# Substitutions in a minibinder against an HTH MerR-type domain-containing protein

Target sequence: MRIGELAKATGATTRALRFYEERGLLSAARAVNGYRIYDERAIRRVVNIRYLLDAGLTLEDIEHFSACLDGDLPNSPPSEAGLNVGRRRLSVLDERIATLARVRDELAERLAVASGDRAAITPSSC

Starting binder, 63 residues: MTLEEFKSLLFDAFEEFKEENIGNGPISRSDAMVVAQEAAKENGGKFTEEEMDAIVFEYRAQQ

Predicted structure:
Amino acid sequence: MRIGELAKATGATTRALRFYEERGLLSAARAVNGYRIYDERAIRRVVNIRYLLDAGLTLEDIEHFSACLDGDLPNSPPSEAGLNVGRRRLSVLDERIATLARVRDELAERLAVASGDRAAITPSSC
Amino acid sequence: MTLEEFKSLLFDAFEEFKEENIGNGPISRSDAMVVAQEAAKENGGKFTEEEMDAIVFEYRAQQ
Repeated sequence: MRIGELAKATGATTRALRFYEERGLLSAARAVNGYRIYDERAIRRVVNIRYLLDAGLTLEDIEHFSACLDGDLPNSPPSEAGLNVGRRRLSVLDERIATLARVRDELAERLAVASGDRAAITPSSC
Repeated sequence: MTLEEFKSLLFDAFEEFKEENIGNGPISRSDAMVVAQEAAKENGGKFTEEEMDAIVFEYRAQQ
């Protein structure tokens, strides 16, 4: 299949597919006329790349999985290297969750103080 | 360029991506990371993937 058909089959843009190829994560054969030709394994490879990116990994992280990108990642046990990458990305997400929780808690505290300072039954004139 | 200037450039690039792909909804993380990496490369490759990851996260949280 050509790059446009691969894009349609995977939901990726042709921009993204060319970028994955540049990074060595995707490869194409060349037709006699010079066009890029992808096989059905390219579909799985692109789907796996996008799945991992959407799960919070970086392209650098995914390069460590390059040999596994032809497989069925959701149904395959990860390598120890893959587990360590996943744990590192979970740590980043946990830190972001904690940051958002602190922001949320700070607002909640400010609202509680404001409500207590005004007394519950005192009307506001705006 | 500073990290704040790069962030502003990326937010503009993400909006442009959405205009080019009208009807596809919010930009996915996979597409946003590609846009960020290309922009970083065009601007001398100065920014890390962790910095791009943080910018992408912030933009997508606002969608």

The site on the target, an HTH MerR-type domain-containing protein, includes a helical patch around Arg15, Phe19 and Tyr20, a stretch from Arg50 to Glu60 containing a short loop, and a basic helix bearing Arg89 and Arg96. The binder meets it mainly through helices 2 and 3.

All structures and outcomes here are computed, not measured. Each variant is compared with the baseline, the best design up to that point.

## Arg29 to Met, Ser30 to Asp

In binder helix 2, Arg29 hydrogen-bonds to the backbone of target Leu53, Gly56 and Leu57, while Ser30 hydrogen-bonds to target Arg50 and Asp54. Replacing both brings a large predicted loss, with no reliable binding pose. Met cannot donate side-chain hydrogen bonds, and Asp may repel target Asp54.

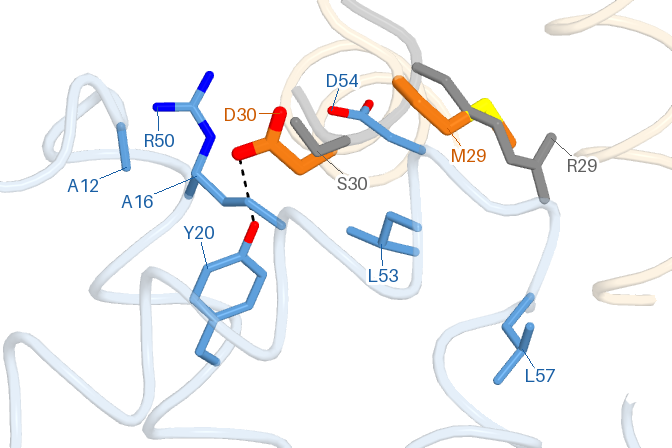
Arg29 to Met and Ser30 to Asp, with old side chains in gray, new ones in orange, and target residues including Arg50, Leu53 and Asp54 in blue. Here and below, any dashes link polar atoms that lie close in one sampled model; the text follows the consensus of the predictions, so the two can differ.

## Arg29 to Pro, Glu38 to Arg

This variant replaces the binder's backbone-gripping Arg29 along with Glu38, which lies against target Phe19 and forms a salt bridge with target Arg15. The modelled interaction gets much weaker, and the binder's placement becomes uncertain. Pro lacks arginine's donors, and the new Arg may repel target Arg15.

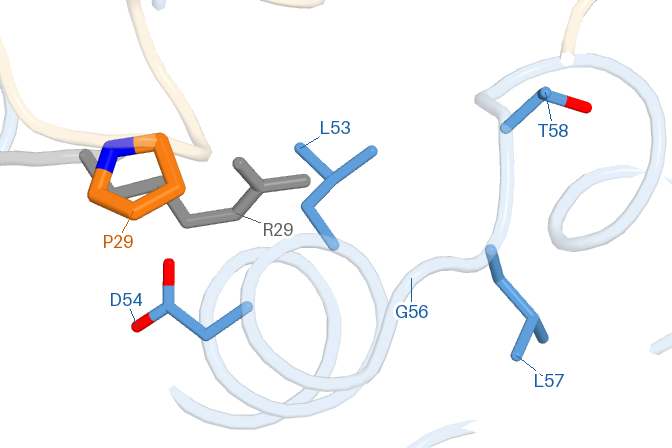
Arg29 to Pro beside target Leu53, Gly56 and Leu57.

## Ser28 to Asn, Phe57 to Thr

Binder Ser28, in a loop, only grazes target Arg50 and Asp54; Phe57, in helix 3, rests against target Arg96. The predicted loss is large and no dependable complex emerges. Removing an aromatic face from the arginine could matter, though Asn28 may contribute.

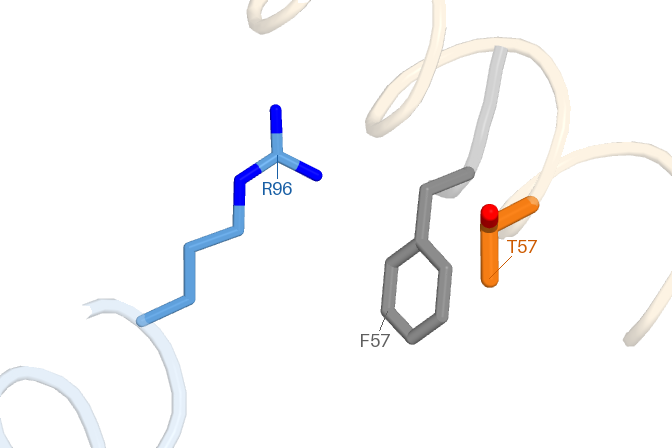
Phe57 to Thr beside target Arg96.

## Ser30 to Met, Asp53 to Trp

Binder Ser30 nestles against target Arg50 and Leu53, and binder Asp53 forms salt bridges with target Arg89 and Arg96. With both replaced, the modelled interaction is far weaker and its geometry unresolved. Each substitution trades a small polar group for hydrophobic bulk, probably sacrificing polar contacts.

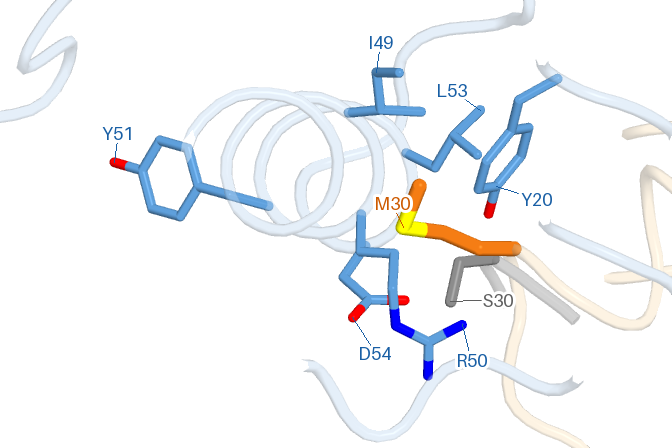
Ser30 to Met, overlaid on the baseline pose near target Arg50, Leu53 and Asp54.

## Ser28 to Val, Ser30 to Glu

Both binder serines lie by target Arg50 and Asp54, Ser28 loosely and Ser30 through hydrogen bonds. The outcome is a predicted loss, without a trustworthy pose. Glu30 may be too long for this spot, or too acidic beside target Asp54.

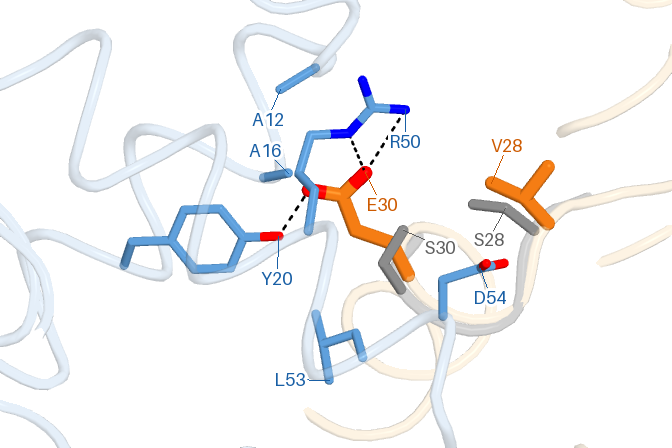
Ser28 to Val and Ser30 to Glu near target Arg50 and Asp54.

## Arg29 to Tyr, Ser30 to Val

These neighbouring binder residues hydrogen-bond along the target from Arg50 to Leu57. Their replacement gives a large predicted loss and leaves the docking in doubt. Tyr is unlikely to reproduce arginine's array of donors, and Val lacks serine's hydroxyl.

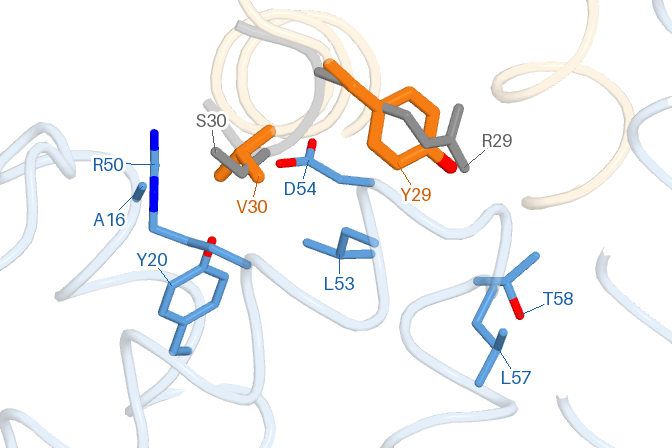
Arg29 to Tyr and Ser30 to Val near target Arg50, Leu53, Asp54 and Leu57.

## Gln37 to Lys, Glu49 to Gly

Binder Gln37 touches target Phe19 and Leu59. Glu49, in helix 3, lies along target Thr58 to Glu60 and hydrogen-bonds to the backbone of Leu59 and Glu60. The modelled interaction weakens, and no pose is convincing. Gly removes the hydrogen-bonding carboxylate, while Lys may sit poorly near target Arg23.

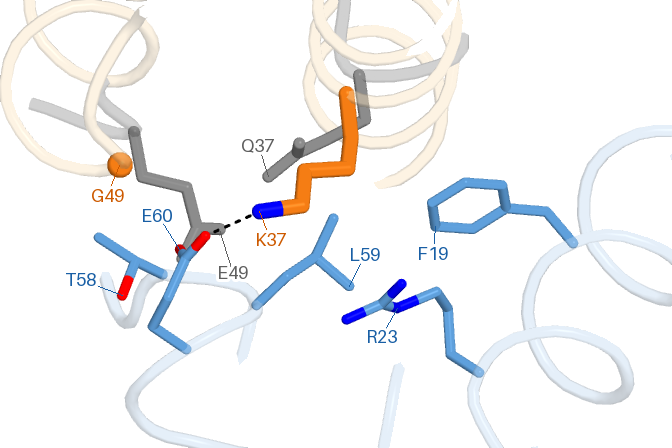
Gln37 to Lys and Glu49 to Gly near target Phe19, Arg23, Leu59 and Glu60.

## Gln37 to Arg, Asp53 to Glu

Binder Gln37 contacts target Phe19 and Leu59, and Asp53 pairs with target Arg89 and Arg96. A large predicted loss follows, with the binder's position unsettled. Positive charge near target Arg23 is again a possible cause; Glu53 keeps its charge but may reach too far.

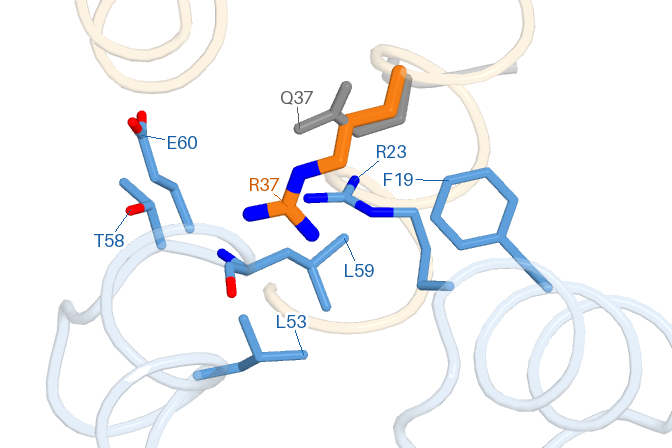
Gln37 to Arg, overlaid on the baseline pose near target Phe19, Arg23 and Leu59.

## Arg29 to Lys, Glu49 to Arg

Binder Arg29 and Glu49 both hydrogen-bond to the target backbone, on either side of target Thr58. This variant's modelled interaction is much weaker and lacks a well-defined pose. Lys keeps the charge without arginine's broad, flat head, and Arg49 cannot accept hydrogen bonds as a carboxylate does.

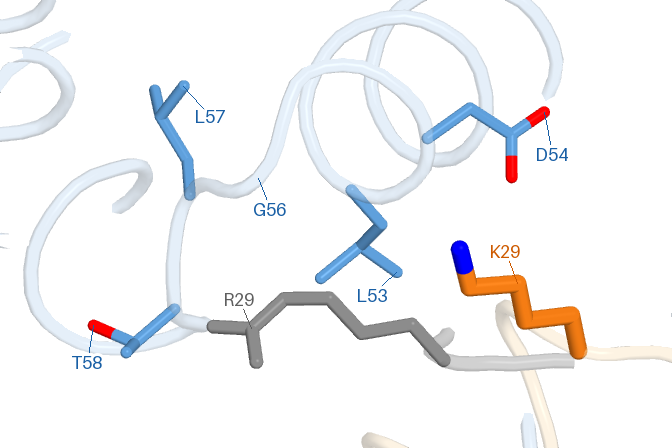
Arg29 to Lys beside target Leu53, Gly56 and Leu57.

## Glu38 to Asp, Glu49 to Gly

Binder Glu38 contacts target Arg15 and Phe19, while Glu49 holds the backbone of target Leu59 and Glu60. Shortening both yields a predicted loss and no secure placement. Gly49 again forfeits the side-chain hydrogen bonds, and Asp38 may cover Phe19 less well.

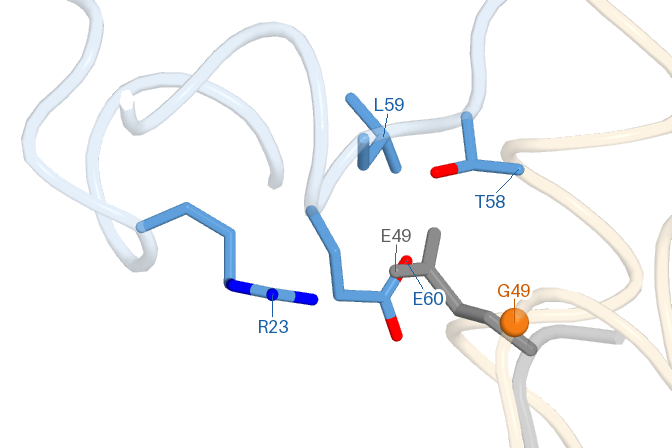
Glu49 to Gly beside target Thr58, Leu59 and Glu60.

## Arg29 to Leu, Val35 to Ser

Binder Arg29 reaches the target loop, whereas Val35, also in helix 2, just brushes target Arg15. The modelled interaction weakens greatly, leaving no credible pose. Lost hydrogen bonds at position 29 are the likelier explanation, although Ser35 is not tested separately.

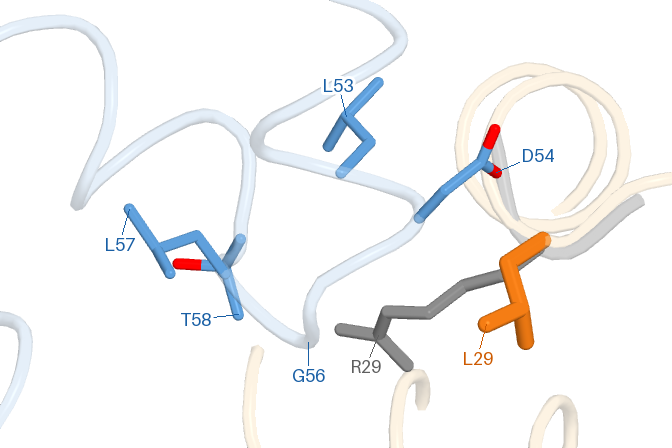
Arg29 to Leu, overlaid on the baseline pose near target Leu53, Gly56 and Leu57.

## Asp31 to Glu, Val34 to Tyr

Binder Asp31 forms a salt bridge with target Arg50, and Val34 sits against target Ala16, Phe19 and Tyr20. Enlarging both causes a large predicted loss, with no reliable arrangement of the chains. Tyr may overfill the space that Val occupies.

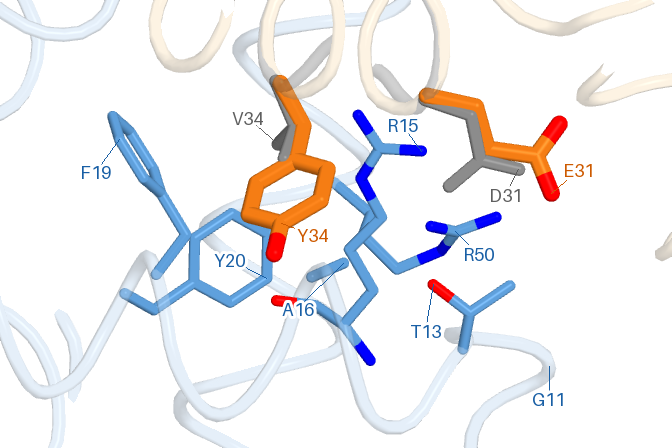
Asp31 to Glu and Val34 to Tyr, overlaid on the baseline pose near target Ala16, Phe19, Tyr20 and Arg50.

## Arg29 to Ile, Ser30 to Gln

Binder Arg29 bonds to the backbone around target Gly56, and Ser30 to target Arg50 and Asp54. The modelled interaction becomes far weaker and the pose uncertain. Ile offers no side-chain donor, and Gln, though polar, may be too big.

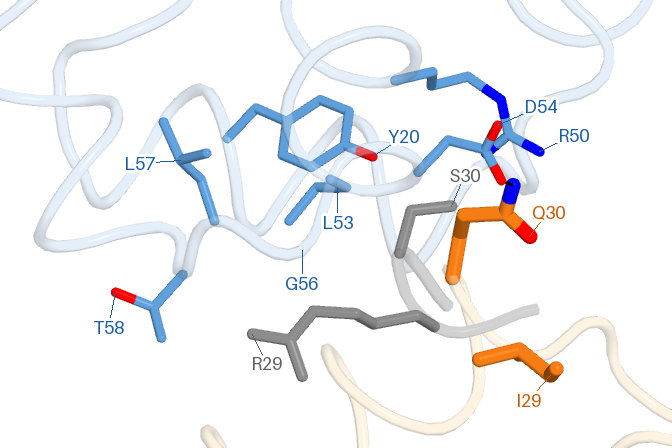
Arg29 to Ile and Ser30 to Gln near target Arg50, Asp54, Gly56 and Leu57.

## Asp53 to Glu, Phe57 to Gln

Binder Asp53 and Phe57 both engage target Arg96, and Asp53 also reaches target Arg89. The result is a large predicted loss without a dependable pose. Losing the ring, lengthening the acid, or both may disrupt contact with this basic helix.

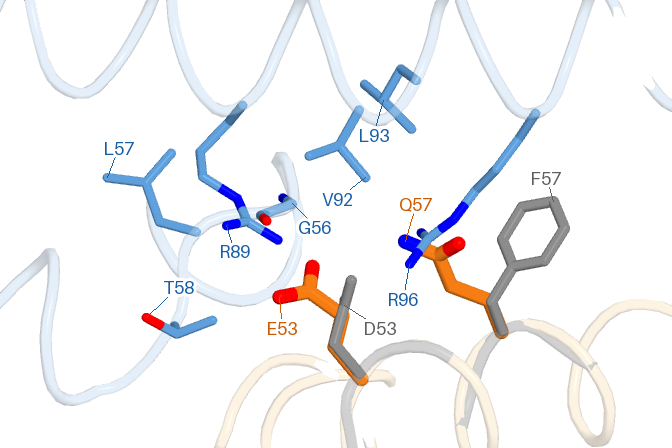
Asp53 to Glu and Phe57 to Gln, overlaid on the baseline pose near target Arg89 and Arg96.

## Glu38 to Tyr, Asp53 to Glu

Binder Glu38 forms a salt bridge with target Arg15, as Asp53 does with target Arg89 and Arg96. Here the modelled interaction is much weaker, and the binder finds no clear position. Tyr38 may be too bulky, but Glu53 recurs in large predicted losses and is also suspect.

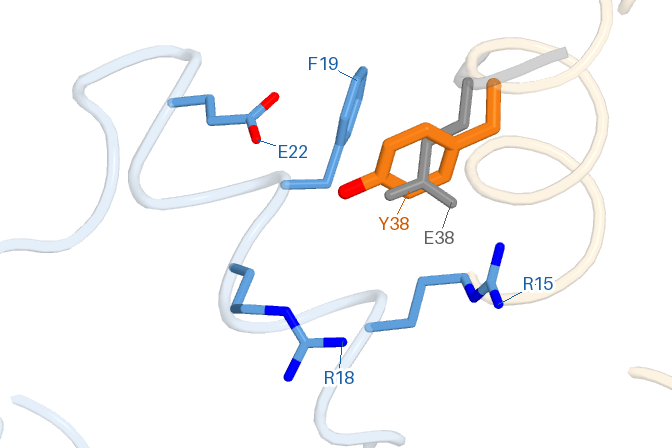
Glu38 to Tyr beside target Arg15, Phe19 and Glu22.

## Glu38 to Ile, Lys41 to Glu

Binder Glu38 touches target Phe19 and pairs with target Arg15; Lys41, a helical turn away, pairs with target Glu22. The variant gives a large predicted gain and becomes the baseline.

Ile38 keeps contact with target Arg15 and Phe19, and binder Glu42 takes over the salt bridge to Arg15. Glu41 now lies against target Phe19, while binder Val34 loses contact with that ring. A compact hydrophobic residue plausibly suits Phe19 better, with the charge pairing supplied next door. However, Glu41 puts a like charge near target Glu22, and neither substitution can be credited alone.

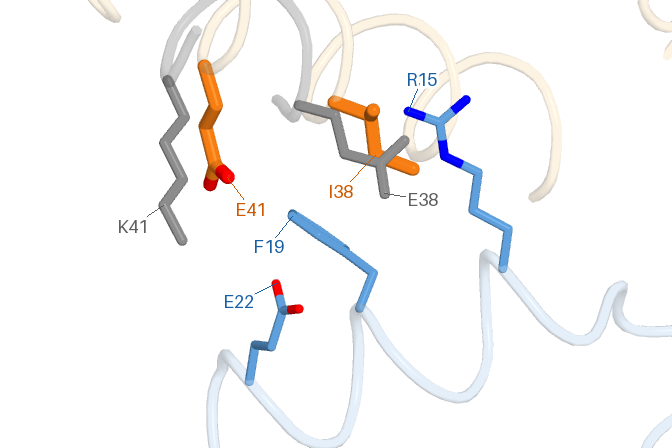
Glu38 to Ile and Lys41 to Glu beside target Arg15, Phe19 and Glu22.

## Gln37 to Asn, Glu50 to Asp

In the new baseline, binder Gln37 touches target Phe19 and Leu59, and Glu50, in helix 3, has no consistent target contact. Shortening both makes the modelled interaction stronger, and both substitutions are kept.

Asn37 retains its predecessor's contacts and adds a hydrogen bond to target Arg23. Asp50 forms salt bridges with target Arg88 and Arg89. Some packing is lost, between binder Arg29 and target Leu53 and Asp54, and between binder Glu49 and target Glu60. The new polar contacts probably outweigh this, though their separate shares are unknown.

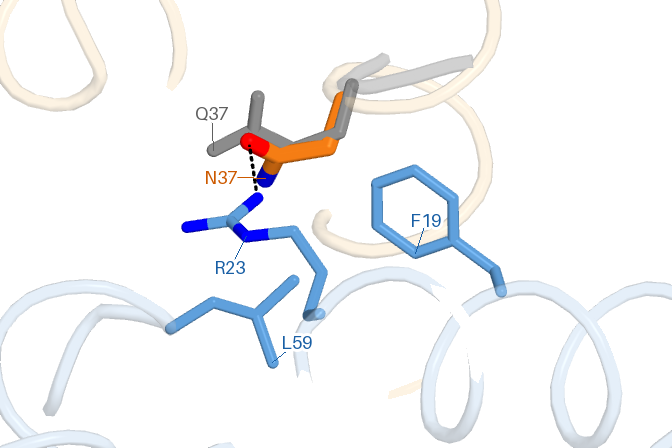
Gln37 to Asn beside target Phe19, Arg23 and Leu59.

## The final design

The best design carries Gln37 to Asn, Glu38 to Ile, Lys41 to Glu and Glu50 to Asp. It shows a large predicted gain over the start, and its interface is modelled with confidence.

Final binder: MTLEEFKSLLFDAFEEFKEENIGNGPISRSDAMVVANIAAEENGGKFTEDEMDAIVFEYRAQQ

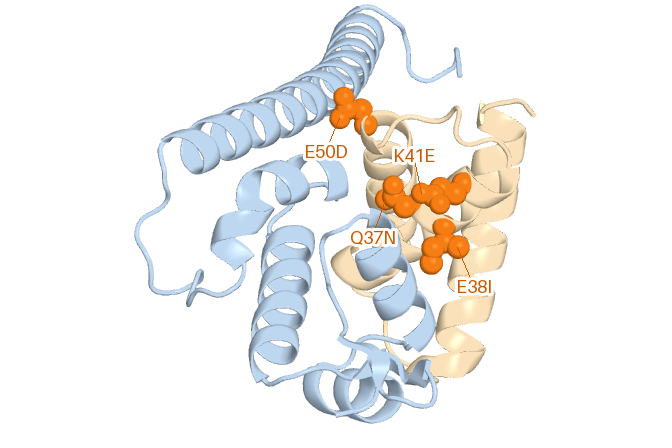
The whole final complex, with the target in pale blue, the binder in pale orange and substituted side chains as orange spheres.

## What the predictions favor

Because substitutions come in pairs, preferences at single positions remain inferences. The predictions favor holding the target backbone from Leu53 to Glu60 with an arginine donor at binder position 29 and a glutamate acceptor at 49. A small Ser30 suits target Asp54, with Asp31 beside it pairing with target Arg50. Every variant replacing Arg29, Ser30 or Glu49 gives a predicted loss.

Around target Ala16, Phe19 and Tyr20, the favored binder side chains are compact: hydrophobic Val34 and Ile38, and a neutral Asn37 that also reaches target Arg23. Binder Glu41 adds packing against Phe19, and Glu42 pairs with target Arg15. The target's Arg88, Arg89 and Arg96 are best met by short acids at binder positions 50 and 53 and an aromatic ring at 57.

The binder changes to avoid, on these predictions, are larger residues at 30, 34 or 53, positive charge at 37 or 38, and removal of the ring at 57. Keeping a charge is no guarantee: variants containing Arg29 to Lys or Asp53 to Glu all have much weaker modelled interactions.